A design review of nanobody variants against CutC

The target was a CutC protein of the PF03932 family, from Micrococcaceae, and the sequence used may represent one domain of it. The binding site spanned a helical surface and the loops beside it.

Target sequence: MEPSTALEIVATSGRCSRTATAAGADRIEACEALELGGITPGPEVLDDILEHRPALGVHALLRSRPGDFHYEDAELRVMERQARRLARSGVDGLVLGALDAGGAVDLEAVARMAAAGLEVNPELEITMHRAIDASADPVASVTQLLALGIHRVLTSGGRDAAGEGLEVIARMAQAAAGRIQIMAGGGMRAQDIGPARGAGAAAVHFSAKTHYAGTIRVSEQQVRQLRSTLNALTK

Starting nanobody: QWQLVESGGGLVQAGGSLRLSCTASGFAVSDFLSGWYRQTAGNEREWVAFIFIGGLTLYADSVKGRFTISRDNAKNTVYLQMNSLKPEDTAVYYCAAFDQYTGRLSWGQGTPVTVSS

Predicted complex (target, then binder):
């Protein structure tokens, strides 16, 4: 039997996390300031999210600021402190990324951020986020990450939307050689799930957002639709 | 069955050196993240060093420049060379290997190190 494809939903509050989980999310990515692309969630919001864990847990975004992924040593030290705090709060994984000036993965920066979390909890899962889509060659970037034993890569195949990057996603999955799980995300639509699975993605990532009373919330209806789409494809 | 066996601990005077060994059986150390942790009485286990699958190494600030983690794939062994030892390095040292794909984590039973002043 083929393993099921995981559904990951972004949540910025405990309410959103509970809504997404009840509607069928397998994993939550916890973050803050989604309108800026997401940054590291504050401790109080994270604690609220952690009260209701889906089956595959809560993975926290580790990203100290918006903007590019080229970090100075002082910025990496901030993110190392954040990683330790997130791990102590009981997250099941960290979502992180860094690039060097040449557009390659900054393996030392990625290793430093990952090690800061792993020193506290060696069972943490590590996901490279969409910084990889800003790299000069996302396929070569997956190969670089094999040296670190990263668990997962979140990617749109180097495109604005994952549905446009499926060929690159397939090449990334081949480069991962069964060692790194490829998660398709970024501009994903429900109709992209099947093609993304066919390209070798083992997980799909959505924000599933709607606007309510001037805020962004997880749409229960969208998450249920995504779950239904996945269930129909894995039967 | 996965096993890790540490050796090389003991009593040493401040300023001295020790080399810890961690020999794996049941798996190849080159396939996994390996590391050293230490624990003093009454405290939580503290990370010391990692060696990643590709050979990149990282150290806790408290040991950087004094300790070196290395790996000999032919002997299936991870080492921790500890130089310029201080009394605060006194702890039980644990080797760990982590399979990032399955989440399996193996620990050795620990080897005690005492640094006398």
């Amino acid at each position: 039997m083929e393993p099921s494809t995981a559904l990951e939903i972004v949540a910025t509050s405990g309410r959103c996390s509970r809504t997404a989980t009840a509607a069928g999310a397998d994993r939550i990515e916890a973050c803050e300031a989604l309108e800026l692309g997401g940054i590291t969630p504050g401790p109080e919001v994270l604690d609220d999210i952690l009260e209701h864990r889906p089956a595959l847990g809560v993975h926290a975004l580790l990203r100290s600021r918006p903007g590019d992924f080229h970090y100075e040593d002082a910025e990496l030290r901030v993110m190392e402190r954040q990683a330790r705090r997130l791990a102590r709060s009981g997250v099941d994984g960290l979502v992180l990324g860094a690039l060097d000036a040449g557009g390659a993965v900054d393996l030392e920066a990625v290793a430093r951020m990952a090690a800061a979390g792993l020193e506290v909890n060696p069972e943490l899962e590590i996901t490279m986020h969409r910084a990889i889509d800003a790299s000069a060659d996302p396929v070569a970037s997956v190969t670089q990450l094999l040296a670190l034993g990263i668990h997962r890569v979140l990617t749109s195949g180097g495109r604005d939307a994952a549905g446009e990057g499926l060929e690159v996603i397939a090449r990334m999955a081949q480069a991962a050689a069964g060692r790194i799980q490829i998660m398709a995300g970024g501009g994903m639509r429900a109709q992209d799930i099947g093609p993304a699975r066919g390209a070798g993605a083992a997980a799909v990532h959505f924000s599933a957002k709607t606007h309510y009373a001037g805020t962004i919330r997880v749409s229960e209806q969208q998450v249920r639709q995504l779950r239904s789409t996945l269930n129909a494809l894995t039967k | 069955q996965w096993q890790l066996v540490e050796s090389g601990g003991g009593l040493v005077q401040a300023g001295g050196s020790l080399r810890l060994s961690c020999t794996a059986s049941g798996f190849a150390v080159s396939d996994f993240l390996s590391g050293w942790y230490r624990q003093t009485a009454g405290n939580e286990r503290e990370w010391v060093a990692f060696i990643f699958i590709g050979g990149l190494t990282l150290y806790a600030d408290s040991v950087k420049g004094r300790f070196t983690i290395s790996r000999d794939n032919a002997k299936n062994t991870v080492y921790l060379q500890m130089n310029s030892l201080k009394p605060e390095d006194t702890a039980v040292y644990y080797c760990a290997a982590f399979d990032q794909y399955t989440g399996r984590l193996s620990w050795g039973q620990g080897t005690p190190v005492t640094v006398s002043s």

Every structure and effect on binding described here was a computational prediction, presumably a reasonable one, and none was measured.

In the starting design, the nanobody's CDR2 lay against the target's helices around Ala111, Ala115, Leu118 and Ala147. CDR3 reached the target's loops at Pro122, Glu123, Gly149 and Arg179, while framework aromatics met Leu118, Glu119 and Pro122. Each round mutated the best design so far and was judged against it.

The first round put glycine in place of Leu33, methionine in place of Phe50 and isoleucine in place of Leu105. On the target, Leu33 had grazed Leu118, Phe50 had rested against Ala115 and Leu118, and Leu105 against Pro122 and Glu123. The result was a large predicted loss, and the mutations were dropped. The nanobody could no longer be placed reliably, perhaps because hydrophobic packing was disturbed, but no single mutation could be blamed.

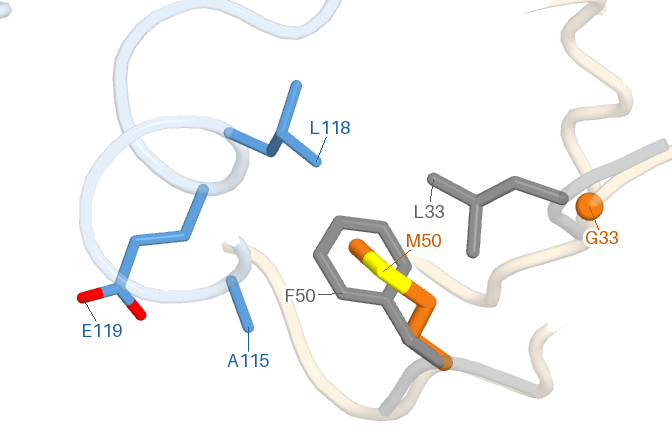
Methionine in place of Phe50 and glycine in place of Leu33 near the target's Ala115, Leu118 and Glu119, with old side chains gray, new ones orange and target residues blue. Dashes in these pictures mark polar contacts in a single prediction; the text counts only contacts that most of the models share.

Next came glutamate in place of Gln100, a CDR3 residue lying against the target's Gly149. This too brought a large predicted loss, with no dependable model of the complex. The two side chains are similar in shape, so the added negative charge or the missing amide donor was the likely cause.

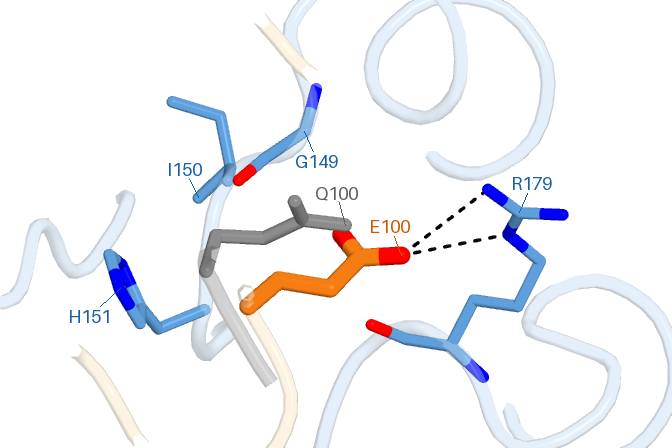
Glutamate in place of Gln100, with the target's Gly149, Ile150, His151 and Arg179.

The third round tried glutamine in place of Gly103, a CDR3 position without a lasting target contact. A predicted gain followed, and the mutation was kept. Gln103 only brushed the target's Glu125, too little to explain the improvement.

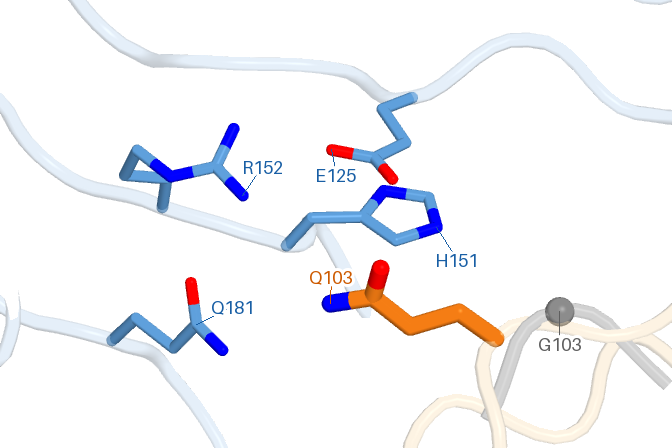
Glutamine in place of Gly103, near the target's Glu125 and His151.

The fourth round put arginine in place of Phe98, also in CDR3, whose ring by then made only glancing contact with the target's Pro122 and His151. The predicted gain was large, and this became the best design so far. Arg98 hydrogen-bonded to the target backbone at Pro122 and Leu124 and to His151, and lay against Glu123 and His151. Elsewhere, the nanobody's Tyr37 reached the target's Glu119, while its Gln100 met the target's Arg179 and its Tyr101 hydrogen-bonded to that arginine. The target's loop probably offered backbone carbonyls that a long hydrogen-bond donor could satisfy and a phenyl ring could not.

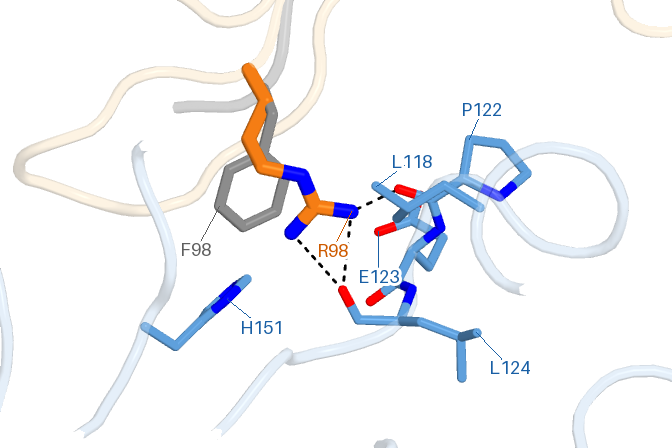
Arginine in place of Phe98, with the target's Pro122, Glu123, Leu124 and His151.

Lysine in place of Arg98 then altered the side chain holding that loop and His151. Predicted binding was essentially unchanged, and arginine stayed. Lys98 hydrogen-bonded to the target backbone at Pro122, Glu123 and Leu124 but let go of His151, and the nanobody's Tyr101 lost its bond to Arg179. Either long, positively charged donor seemed to suit the loop.

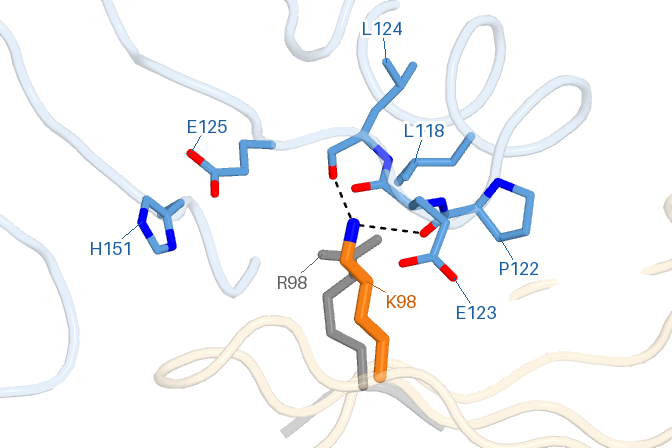
Lysine in place of Arg98, beside the target's Pro122, Glu123, Leu124 and His151.

The sixth round moved to CDR2, with tyrosine in place of Leu56, which had lightly touched the target's Leu107, Glu108, Ala111 and Leu148. It ended in a predicted loss. Tyr56 sat more firmly against Glu108 and Ala111, so the contacts alone did not account for the result. The ring may have been too bulky beside this helix.

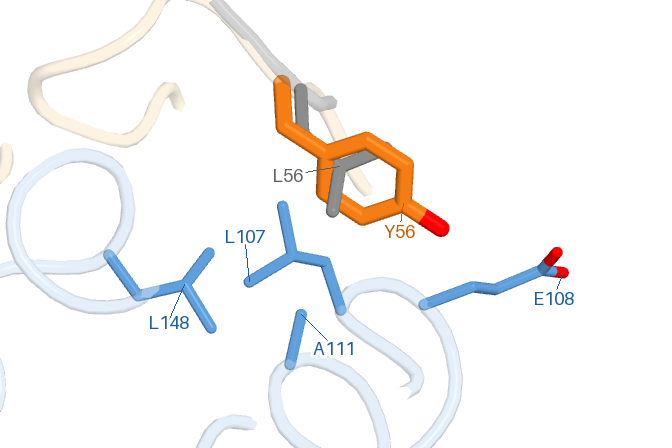
Tyrosine in place of Leu56, with the target's Leu107, Glu108, Ala111 and Leu148.

The seventh round combined aspartate in place of Gly54, phenylalanine in place of Tyr101 and glycine in place of Leu105. Gly54 had shared a backbone hydrogen bond with the target's Ala147, Tyr101 had leaned on and hydrogen-bonded to Arg179, and Leu105 had covered Pro122 and Glu123. Together the mutations produced a large predicted loss, and no credible binding arrangement emerged. Strain in CDR2, the missing hydroxyl and lost packing could each have contributed.

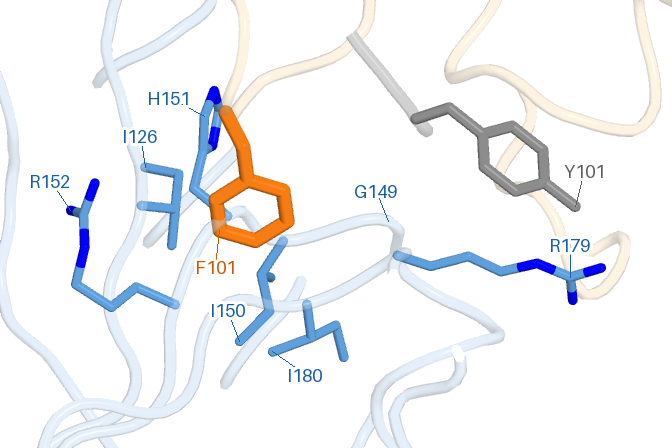
Phenylalanine in place of Tyr101, with the variant overlaid on the earlier design's pose, near the target's Gly149, His151 and Arg179.

Valine in place of Phe52 followed, at a CDR2 position whose ring had bridged the target's Ala111 and Leu148. Here the predicted loss was again large, and the nanobody's placement became uncertain. Valine was presumably too short to fill the hydrophobic space between the two helices.

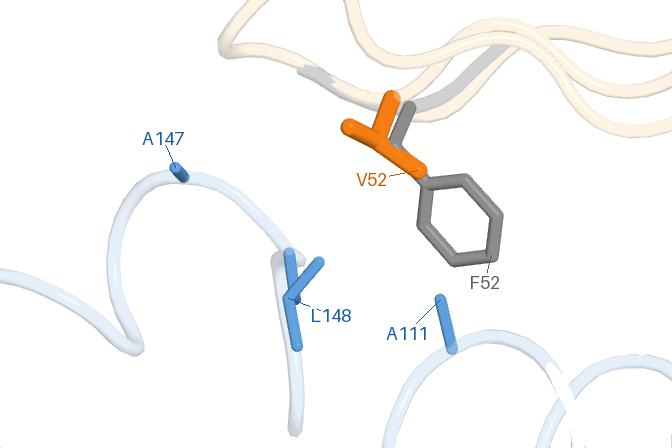
Valine in place of Phe52, with the target's Ala111, Ala147 and Leu148.

The ninth round put threonine in place of Gln103, which in the best design so far touched and hydrogen-bonded to the target's His151. There was no clear predicted gain or loss, so glutamine remained. Thr103 merely skimmed the target's Glu123 and Glu125. The nanobody's Arg98 lost its bond to His151, while its Tyr101 traded the bond to Arg179 for a backbone bond to His151, which may have partly compensated.

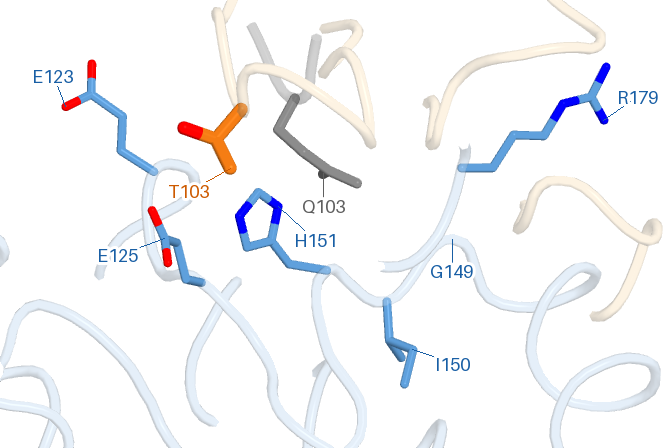
Threonine in place of Gln103, near the target's Glu123, Glu125 and His151.

Tyrosine in place of Leu105 changed the CDR3 residue covering the target's Pro122 and Glu123. The outcome was a predicted loss. Tyr105 reached the same residues, but the nanobody's Arg98 lost its bond to the backbone of Pro122, suggesting that the larger ring disturbed the fit around the loop.

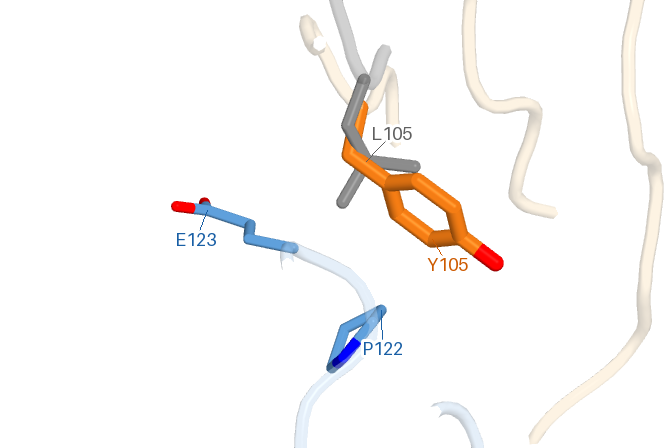
Tyrosine in place of Leu105, beside the target's Pro122 and Glu123.

The eleventh round put glycine in place of Leu105 on its own, at the same contact with Pro122 and Glu123. A large predicted loss resulted. Gly105 had no persistent contact with the target, and other contacts shifted, with the nanobody's Tyr37 leaving Pro122. Leucine's packing probably steadied this part of the interface, and its removal might have been enough to explain the seventh round.

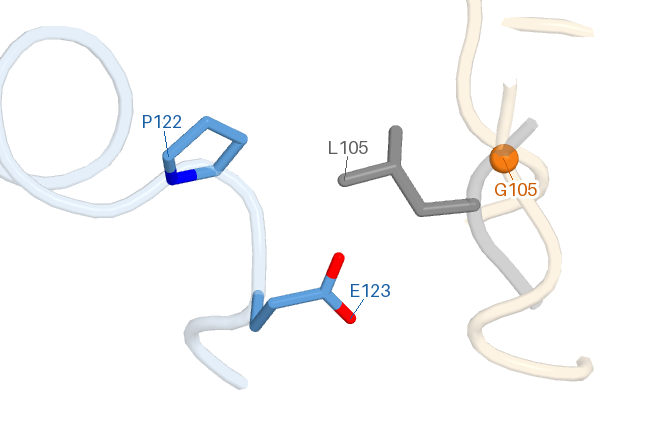
Glycine in place of Leu105, beside the target's Pro122 and Glu123.

Isoleucine in place of Phe50 came next, where the CDR2 ring had lain across the target's Ala115 and Leu118. This gave a predicted loss. Ile50 kept Leu118 but not Ala115, and the nanobody also lost Tyr37's contact with Glu119 and Arg98's bond to His151. A branched side chain apparently covered this helix less well than a broad ring.

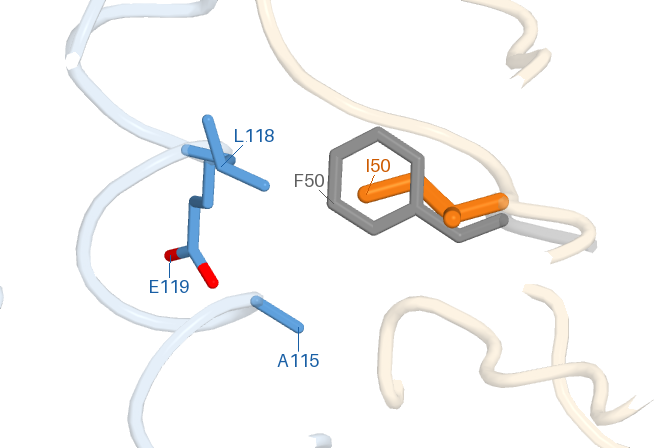
Isoleucine in place of Phe50, with the target's Ala115, Leu118 and Glu119.

The thirteenth round brought alanine in place of Phe32, valine in place of Ile53 and isoleucine in place of Leu56. Phe32, in CDR1, had made no stable target contact, Ile53 had bonded backbone to backbone with the target's Ala147, and Leu56 had sat loosely by Leu107, Glu108, Ala111 and Leu148. The set yielded a predicted gain and was carried forward. Val53 kept the backbone bond and rested on Ala147, and Ile56 settled against Leu107 and Glu108. The nanobody's Gln100 and Gln103 gained bonds to the target backbone at Leu146 and Gly149 respectively, although Arg98 lost its bond to His151 and Tyr101 its bond to Arg179. A snugger CDR2 was a plausible reason, but none of these mutations was tested alone.

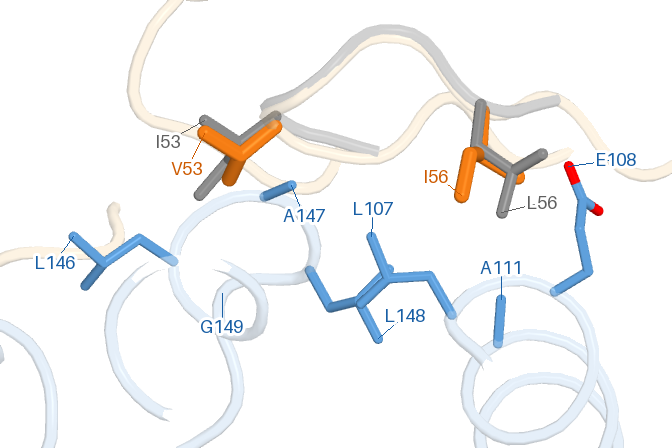
Valine in place of Ile53 and isoleucine in place of Leu56, with the target's Leu107, Glu108, Ala147 and Leu148.

The fourteenth round put tyrosine in place of Leu33, valine in place of Ile56 and methionine in place of Tyr101. On the target, Leu33 had grazed Leu118, Ile56 had met Leu107 and Glu108, and Tyr101 had lain along Arg179. The combination was a predicted loss and was discarded. Tyr33 contacted Leu118 and Gly149, Met101 stayed on Arg179, and the nanobody's Asp31 formed a salt bridge with that arginine. However, Val56 only brushed Ala111, and the bonds from Arg98 to Leu124 and from Gln103 to Gly149 disappeared. These losses may have outweighed the additions, though the mutations' effects could not be separated.

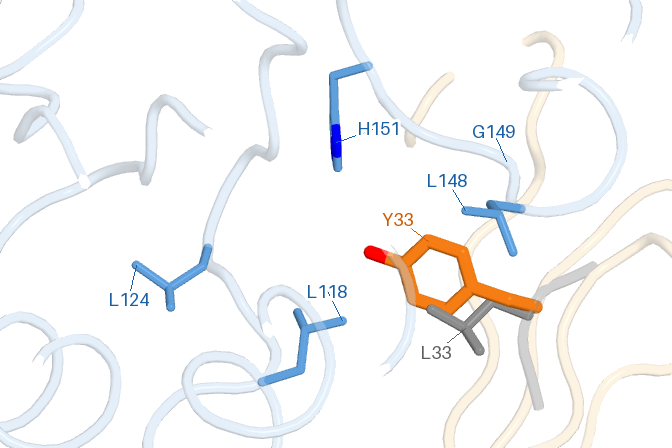
Tyrosine in place of Leu33, near the target's Leu118, Leu148 and Gly149.

The best design overall came from the thirteenth round. It differed from the start by Ala32, Val53, Ile56, Arg98 and Gln103, and showed a large predicted gain with a confidently modelled interface.

Final nanobody: QWQLVESGGGLVQAGGSLRLSCTASGFAVSDALSGWYRQTAGNEREWVAFIFVGGITLYADSVKGRFTISRDNAKNTVYLQMNSLKPEDTAVYYCAARDQYTQRLSWGQGTPVTVSS

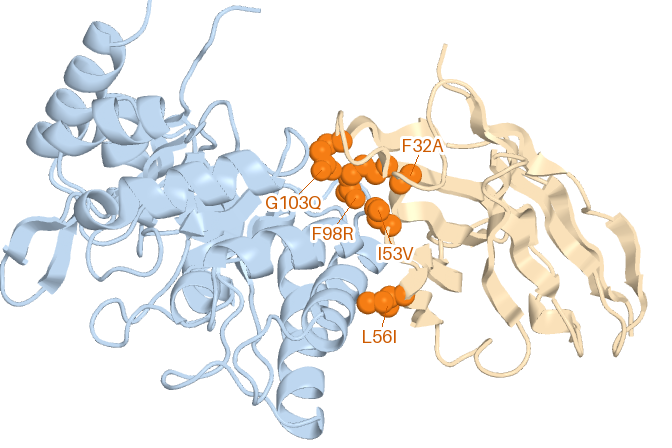
The final complex, with the target pale blue, the nanobody pale orange and side chains that differ from the start as orange spheres.

On the target's helices, the predictions favored broad hydrophobic cover, with the nanobody's Phe50 over Ala115 and Leu118 and its Phe52 between Ala111 and Leu148. Smaller branched residues did worse at both positions. The best design also had a medium aliphatic side chain at 56 and backbone bonds from positions 53 and 54 to the target's Ala147. Its Tyr37, Arg45, Trp47, Leu58 and Trp107 made contacts but were never varied.

At the target's loops, the predictions favored arginine or lysine at nanobody position 98 to bond with the backbone around Pro122, leucine at 105 to cover that loop, and glutamine or threonine over glycine at 103. They weighed against glutamate in place of Gln100, tyrosine at 56 or 105, and removal of the side chain at 105.